# Editing an antibody Fv against an ArsR-type helix-turn-helix domain

The target, an HTH arsR-type domain-containing protein from Actinomycetes: MAAAFKALSDPVRVRLLSLIASHPGGEAYVNTLSSAFDLTGPTISHHLRVLRNAGLIDCERRGTWVFYWVIPSALERLSAVLNVPAKTVP

The starting Fv: VH: QVQLQQSGPELVRPGVSVKISCKGSGYDFKYFLMHWVKQSHAESLEWIGVINPAIGDANYNQKFKDKATMTVDISSSTAYLELARLTSEDSAIYYCARELGRRFGFAYWGQGTLVTVSS VL: DIVMTQTPKFLLVSAGDKVTITCKASQSVDNYLTWYQQKPGQSPKLLIYYASNRNTGVPDRFTGSGYGTDFTFTISTVQAEDLAVYFCQQLKYDPVTFGGGTKVEIK

Predicted structure:
């Protein structure tokens, strides 16, 4: 749990997670992710590795392309920790 | 909402090339892979390949590697399929299709482009 | 390439009948199998993904099941509007491959 929050303390990694999650089916290819940032491929790969090591995303290889998806149970657990009693939720 | 609009029918002679277009709208074109599928008859669907619009890189079915070339123009949100050295065996309906996800299949299809090769 | 053997090739049924279509993969594709409907003159429409999950807006009469090599698609109570060719597709291995299709006609 603390490792997941540490992984999300970086604005690039928060945006990466959001971008992966926003694809239909919750999957994105590394080359598509790289084009969304003004960062090098190795830099994006490092951030993806940190997210994966924290248990937030996983990946699979398709030839020379690697695609990533958000692990739903990890998000559910984070959401459960952050949940507070509803009093002003719209 | 999501729409894939393909170019119109082509009637061509053997030996020439044809280029089919597929314009995507209602979504962010560069973030989703685009597939091409050949339908020779009502019961025959064959996958041609897939292109990643973000980088223009494509993976081809080996059967079509010498026949088909896939490209994209991100500025116009348009994918292209070029078929070379046409023969009567290339006469078919060609579809563009956007995947829902790698393992979910093709949720959005163009209307199809009929290519007829006549001698 | 993974061969998808789809049976039967043709069904003539009455409205209200149960339709069963099978696909057999030449090797395991886990649950990465999708079913499409293609009505005359139309593009394919995705009905079932992950072998058993209905796509948004697909009526309850359409169901899918299976894992590995053997997959079944069922229309519990066929309606006149279900006249179409139905295809399976495996998505585990490239090249992705389709079954040979099943033409369903309503008498």
């Amino acid at each position: 749990m603390a490792a997941a929050f540490k992984a999300l303390s970086d604005p690039v990694r928060v945006r990466l997670l959001s971008l992966i999650a926003s694809h239909p089916g919750g999957e994105a290819y590394v080359n598509t992710l790289s084009s969304a940032f003004d960062l090098t491929g190795p830099t994006i790969s490092h951030h993806l590795r940190v997210l994966r090591n924290a248990g937030l995303i996983d990946c699979e290889r398709r030839g020379t392309w690697v695609f990533y998806w958000v692990i739903p149970s990890a998000l559910e657990r984070l959401s459960a920790v952050l949940n507070v009693p509803a009093k002003t939720v719209p | 909402q999501v729409q894939l609009q393909q170019s119109g029918p082509e009637l061509v002679r053997p030996g020439v090339s044809v280029k089919i277009s597929c314009k995507g709208s209602g979504y962010d074109f560069k973030y989703f892979l685009m597939h091409w599928v050949k339908q020779s008859h009502a019961e025959s669907l064959e996958w041609i390949g897939v292109i990643n619009p973000a980088i223009g890189d494509a993976n081809y079915n080996q059967k079509f590697k010498d026949k088909a070339t896939m490209t994209v123009d991100i500025s116009s949100s348009t994918a292209y399929l070029e078929l070379a050295r046409l023969t009567s065996e290339d006469s078919a309906i060609y579809y563009c299709a956007r995947e829902l996800g790698r393992r979910f299949g093709f949720a959005y299809w163009g209307q199809g482009t009929l290519v007829t090769v006549s001698s | 390439d993974i061969v998808m053997t789809q049976t039967p090739k043709f069904l003539l049924v009455s409205a209200g009948d149960k339709v069963t279509i099978t696909c057999k993969a030449s090797q395991s594709v886990d649950n990465y199998l999708t079913w499409y409907q293609q009505k005359p003159g139309q593009s394919p429409k995705l009905l079932i993904y992950y072998a058993s999950n209905r796509n948004t807006g697909v009526p309850d009469r359409f169901t899918g099941s299976g894992y590995g090599t053997d997959f079944t698609f069922t229309i519990s109570t066929v309606q006149a509007e279900d006249l179409a060719v139905y295809f399976c597709q495996q998505l585990k291995y490239d090249p992705v491959t389709f079954g040979g299709g099943t033409k369903v006609e309503i008498k």

The site takes in a loop from H23 to Y29, helix residues N31 and T32, and a stretch from E60 to W69 that is mostly strand. Antibody residues are marked HC (heavy chain) or LC (light chain), and unmarked residues belong to the target. Numbering runs sequentially along each chain, without an antibody scheme.

Nothing here is measured; every structure and every effect on binding is a prediction. Each step edits the best design so far and is compared with it. The starting Fv has no reliably predicted position on the target.

## CDR-H2 and CDR-H3

Step 1 is HC D57→L + HC G101→Y, and the modelled interaction gets weaker. The pair trades an acid and a glycine for more hydrophobic side chains. Neither design docks convincingly, so contacts cannot explain the decline, and the starting sequence stays.

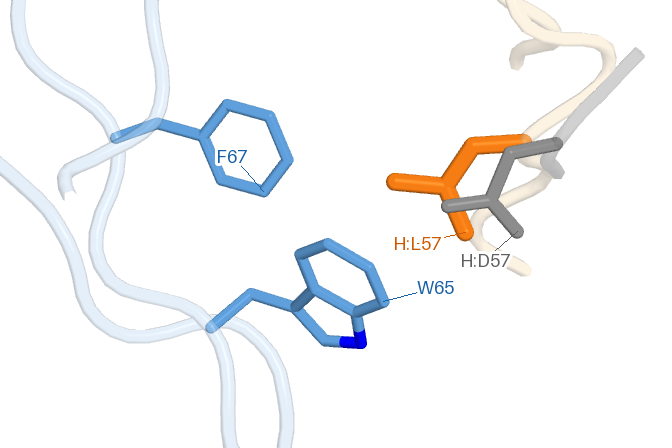
HC D57→L near W65 and F67, with the old binder laid onto the new pose, the old side chain gray, the new one orange and target residues blue. Only one of the repeated predictions is pictured each time, with dashes for its possible hydrogen bonds; the description keeps to bonds found in a majority of the models.

Step 2, HC G101→P, strengthens the modelled interaction. The Fv now settles into a defined pose, with the proline against G25 and E27. Glycine leaves a backbone flexible whereas proline restricts it, so the edit may hold CDR-H3 in a shape that suits this target loop. It is carried forward.

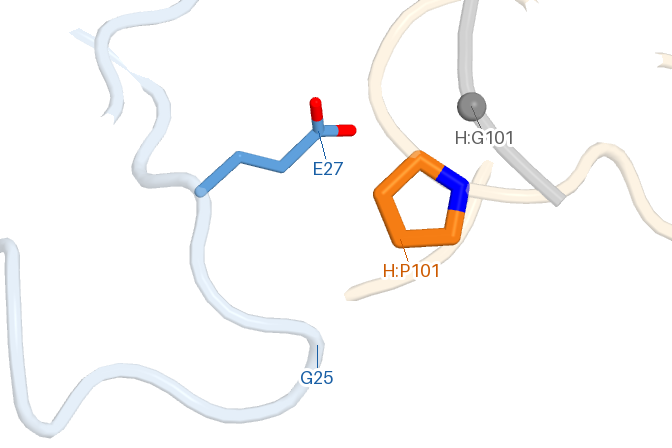
HC G101→P beside G25 and E27, with the old binder laid onto the new pose.

With HC V50→T + HC A58→P in step 3, the modelled interaction holds steady. Threonine is close to valine in size and rests on W65 just as valine does, while HC 58 only grazes that ring as either alanine or proline. Neither edit is kept.

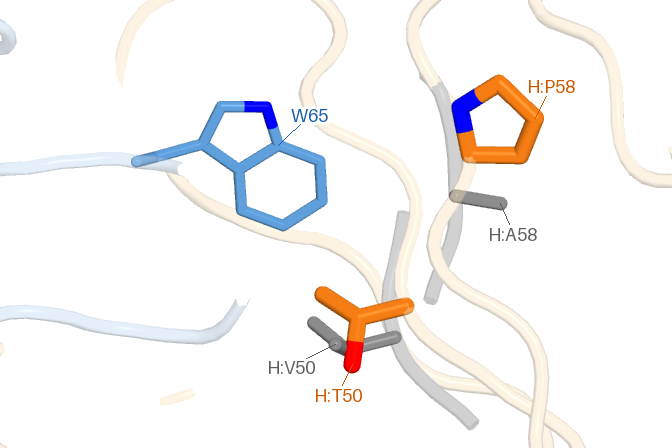
HC V50→T + HC A58→P beside W65.

## CDR-H1 and its neighbours

Step 4 makes HC Y31→V and gives a weaker modelled interaction. The tyrosine lies against H23 and P24, whose rings are natural partners for an aromatic face. Valine is probably too short to cover them, and the pose becomes uncertain. Tyrosine stays.

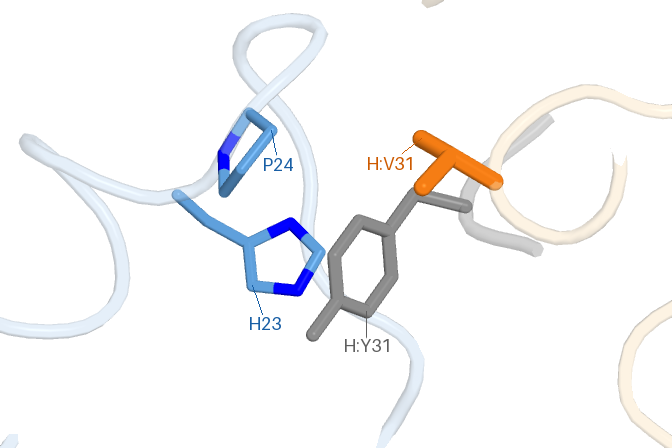
HC Y31→V with H23 and P24.

HC D28→S, in step 5, leaves the modelled interaction about the same. Neither residue touches the target consistently, which may be why removing the charge matters so little. The edit is not kept.

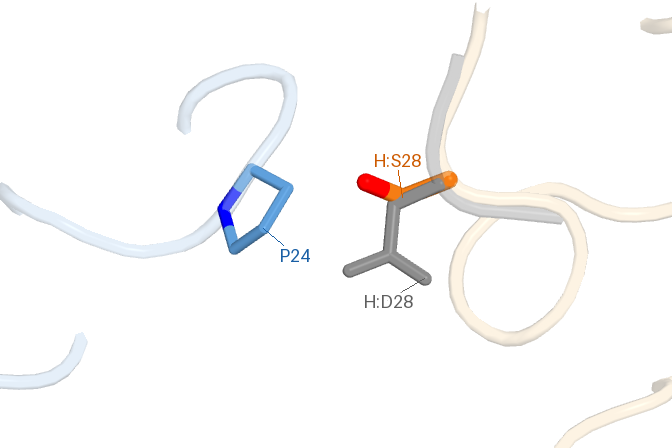
HC D28→S with P24.

In step 6, HC I55→Y + LC L91→Y weakens the modelled interaction. Beforehand, HC I55 leans on Y29 and LC L91 has no lasting target contact. The variant cannot be placed reliably, so there is no telling which tyrosine causes the trouble. Both are dropped.

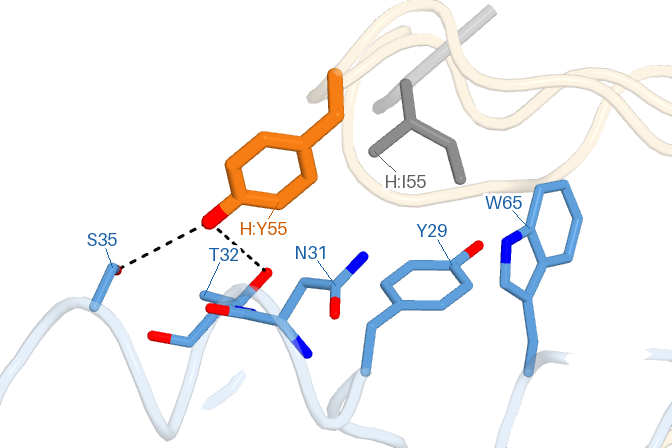
HC I55→Y with Y29, N31, T32, S35 and W65.

Step 7 combines HC Y31→W + HC N52→K, and the modelled interaction comes out weaker. A larger ring replaces the tyrosine on H23 and P24, and a long, charged chain replaces the asparagine on W65. Either could disturb the fit, but the pose is too uncertain to say. The pair is discarded.

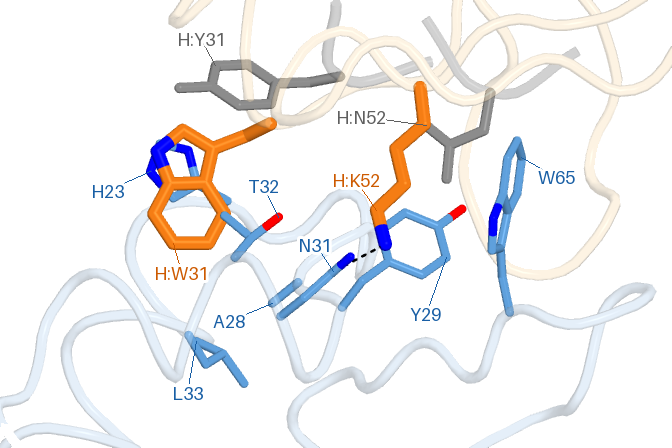
HC Y31→W + HC N52→K with H23, Y29, W65 and nearby target residues.

## HC 59 and the CDR-H3 arginines

Step 8, HC N59→M + HC R102→Y, makes the modelled interaction much weaker. In the best design so far, HC N59 touches W65, while HC R102 lies against W69 and hydrogen-bonds to E27 through a backbone contact. The variant has no dependable pose, and the loss cannot be assigned to one edit. Neither is kept.

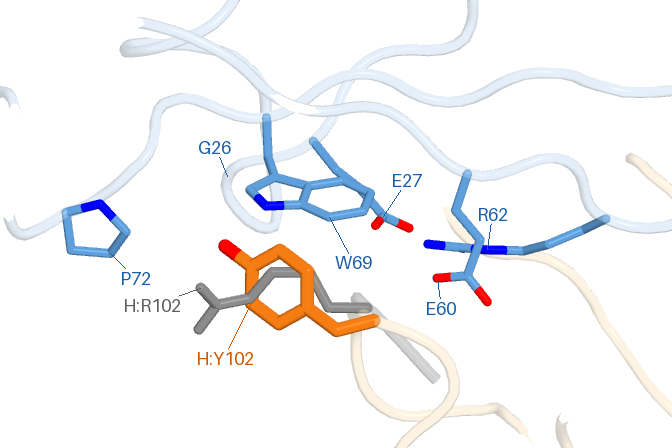
HC R102→Y near E27, E60, R62 and W69, with the variant laid onto the earlier design's pose.

For step 9 the edit is HC N59→W, and the modelled interaction weakens. A bulky indole replaces the small amide next to W65, and the docking becomes unreliable. This position may have little room, a reading that also fits the methionine of step 8. Asparagine stays.

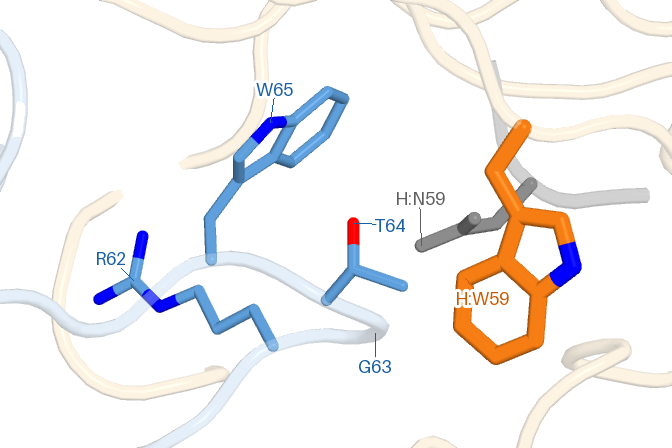
HC N59→W with R62, G63, T64 and W65.

Step 10 pairs HC P101→A + HC R102→Q, and the modelled interaction becomes far weaker. The pair removes both the proline on G25 and E27 and the arginine on W69, leaving no well-defined pose. Both large declines so far involve HC R102, which suggests that it matters, though neither isolates it. These edits are dropped.

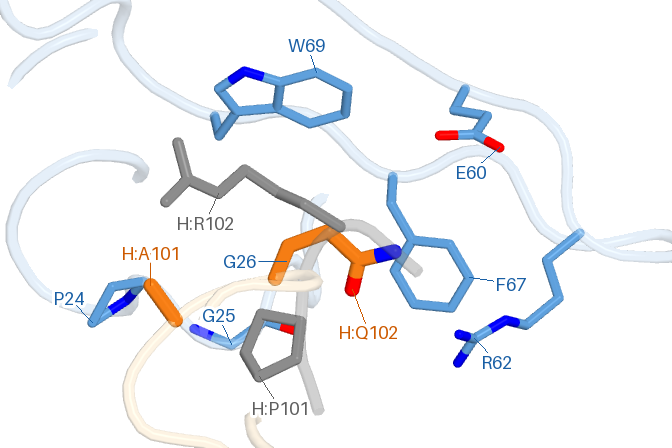
HC P101→A + HC R102→Q with G25, W69 and nearby target residues.

HC R103→E in step 11 yields a weaker modelled interaction. The arginine touches E60 and R62, forming a salt bridge with the former while sitting close to the latter's positive charge. Glutamate might suit R62, but it gives up that bridge and would face another acid in E60. The pose becomes doubtful, and arginine stays.

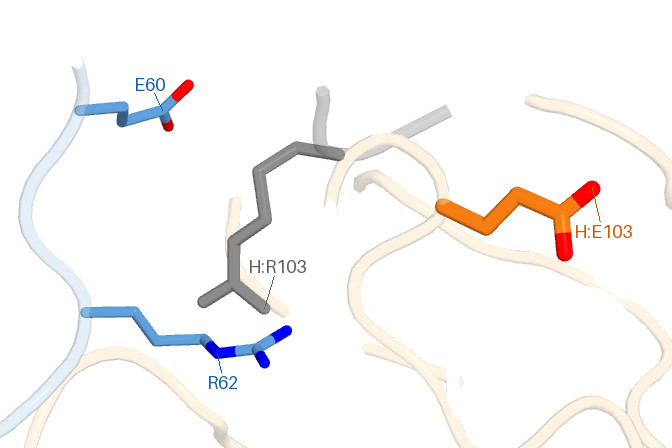
HC R103→E with E60 and R62.

## CDR-H2 beside Y29 and W65

Step 12 is HC A54→E + HC I55→F, and the modelled interaction gets much stronger. The alanine has no consistent target contact, whereas glutamate reaches T32 and hydrogen-bonds to it. Phenylalanine keeps isoleucine's contact with Y29 and extends over N31 and T32. Elsewhere, HC N59 gains a hydrogen bond to T64.

The gain plausibly comes from extending the interface onto the helix, though the two edits cannot be credited separately. The similar ring tried at HC 55 in step 6 carried a hydroxyl and came with a different partner edit, so that result does not rule out aromatics here. Both edits are carried forward.

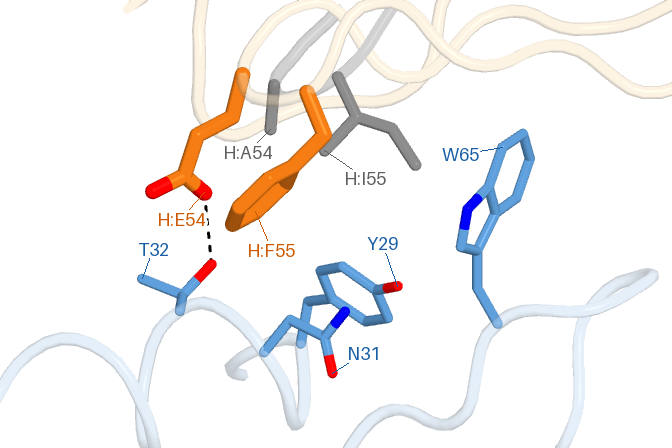
HC A54→E + HC I55→F with Y29, N31, T32 and W65.

After HC D57→E in step 13, the modelled interaction is essentially unchanged. Both acids rest against W65 and hydrogen-bond to it. The longer glutamate also bonds to Y29, but an added hydrogen bond need not bring a net gain, since polar groups give up water to form it. Aspartate stays.

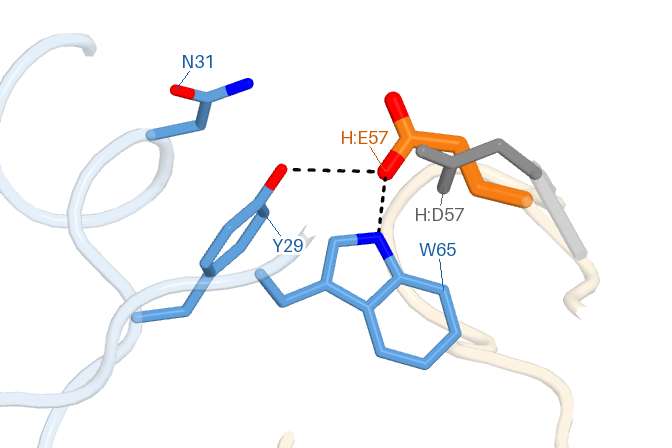
HC D57→E with Y29, N31 and W65.

Step 14, HC N52→L, makes no real difference to the modelled interaction. Leucine keeps the contact with W65 and also touches Y29. The two side chains are similar in size, so fit may matter more than polarity here. The edit is not kept.

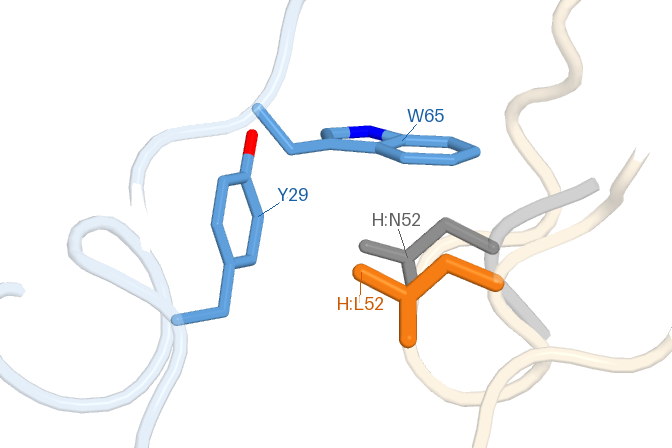
HC N52→L with Y29 and W65.

## Around the target's E60 to W65 stretch

In step 15, HC R103→W makes the modelled interaction weaker. Tryptophan still touches E60 and R62, adds R61 and removes the positive charge next to R62. HC E99 gains a salt bridge with R62, but LC Y32 loses its contact with E60. Taken with step 11, this suggests that a flexible, positive side chain near E60 is worth the nearby like charge. Arginine stays.

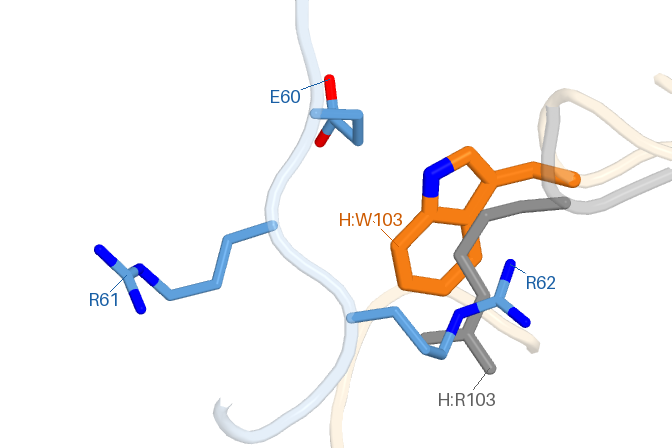
HC R103→W with E60, R61 and R62.

Step 16 makes LC D94→F, and the modelled interaction grows stronger. Aspartate only brushes G63, while phenylalanine sits against both R62 and G63. HC N59 also comes into contact with G63. Glycine leaves its backbone exposed, and a flat ring probably suits that surface and the adjoining arginine. The edit is carried forward.

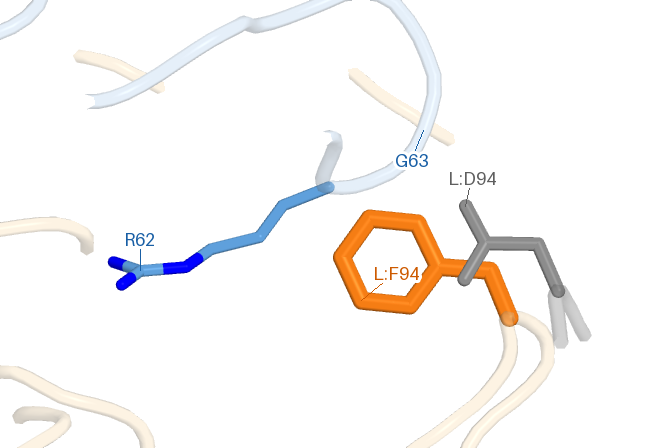
LC D94→F with R62 and G63.

With HC V50→L in step 17, the modelled interaction is far weaker. Leucine still touches W65, but HC N59 loses its contact with G63 and its hydrogen bonding to T64, including to the backbone. The larger side chain probably shifts this part of the interface out of alignment, something the valine-sized threonine of step 3 appears to avoid. Valine stays.

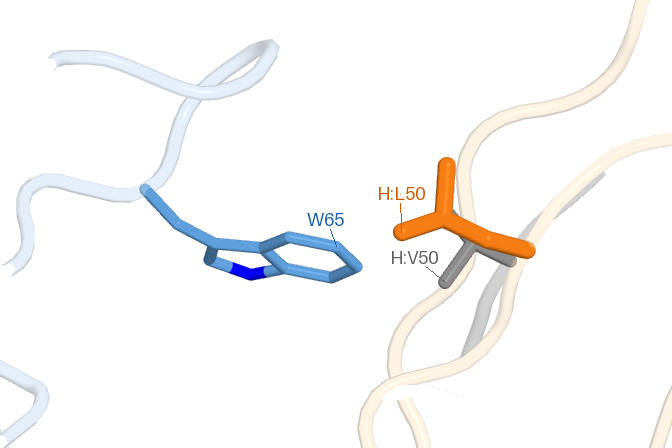
HC V50→L beside W65.

## The resulting Fv

The best design overall comes from step 16 and carries HC A54→E + HC I55→F + HC G101→P + LC D94→F. Its modelled interaction is much stronger than the starting design's, although the predicted interface is only moderately certain.

Its sequence: VH: QVQLQQSGPELVRPGVSVKISCKGSGYDFKYFLMHWVKQSHAESLEWIGVINPEFGDANYNQKFKDKATMTVDISSSTAYLELARLTSEDSAIYYCARELPRRFGFAYWGQGTLVTVSS VL: DIVMTQTPKFLLVSAGDKVTITCKASQSVDNYLTWYQQKPGQSPKLLIYYASNRNTGVPDRFTGSGYGTDFTFTISTVQAEDLAVYFCQQLKYFPVTFGGGTKVEIK

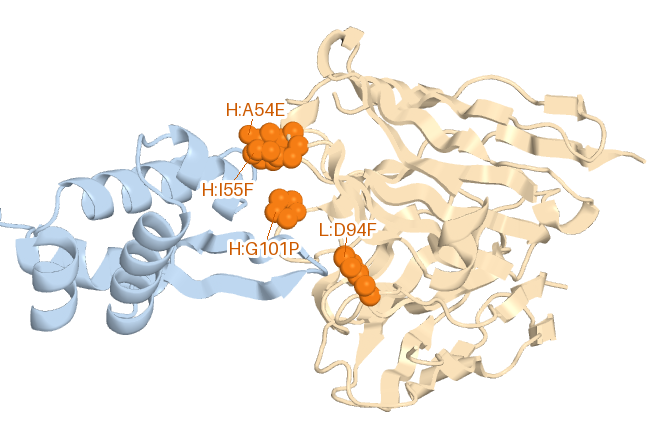
The whole final complex, with the target pale blue, the binder pale orange and side chains that differ from the start as orange spheres.

## What this target wants from a binder

Along the H23 to E27 loop, the predictions favor rings: tyrosine at HC 31 and proline at HC 101, with HC F32 also covering P24 and G25. At the helix they favor the pair HC E54 and HC F55, an acid that bonds to T32 beside an aromatic that spans Y29, N31 and T32.

Around W65, they favor modest side chains: a valine-sized residue at HC 50, asparagine or leucine at HC 52, either acid at HC 57, and asparagine at HC 59 to bond with T64. Further along the strands, they favor phenylalanine at LC 94 against R62 and G63, and arginine at HC 103 facing E60, with HC E99 pairing with R62. Arginine at HC 102, against W69, also looks worth keeping, although it is never edited alone.

The predictions argue against extra bulk at HC 50 or HC 59, shrinking HC Y31, and replacing HC R103 with an acid or a large aromatic.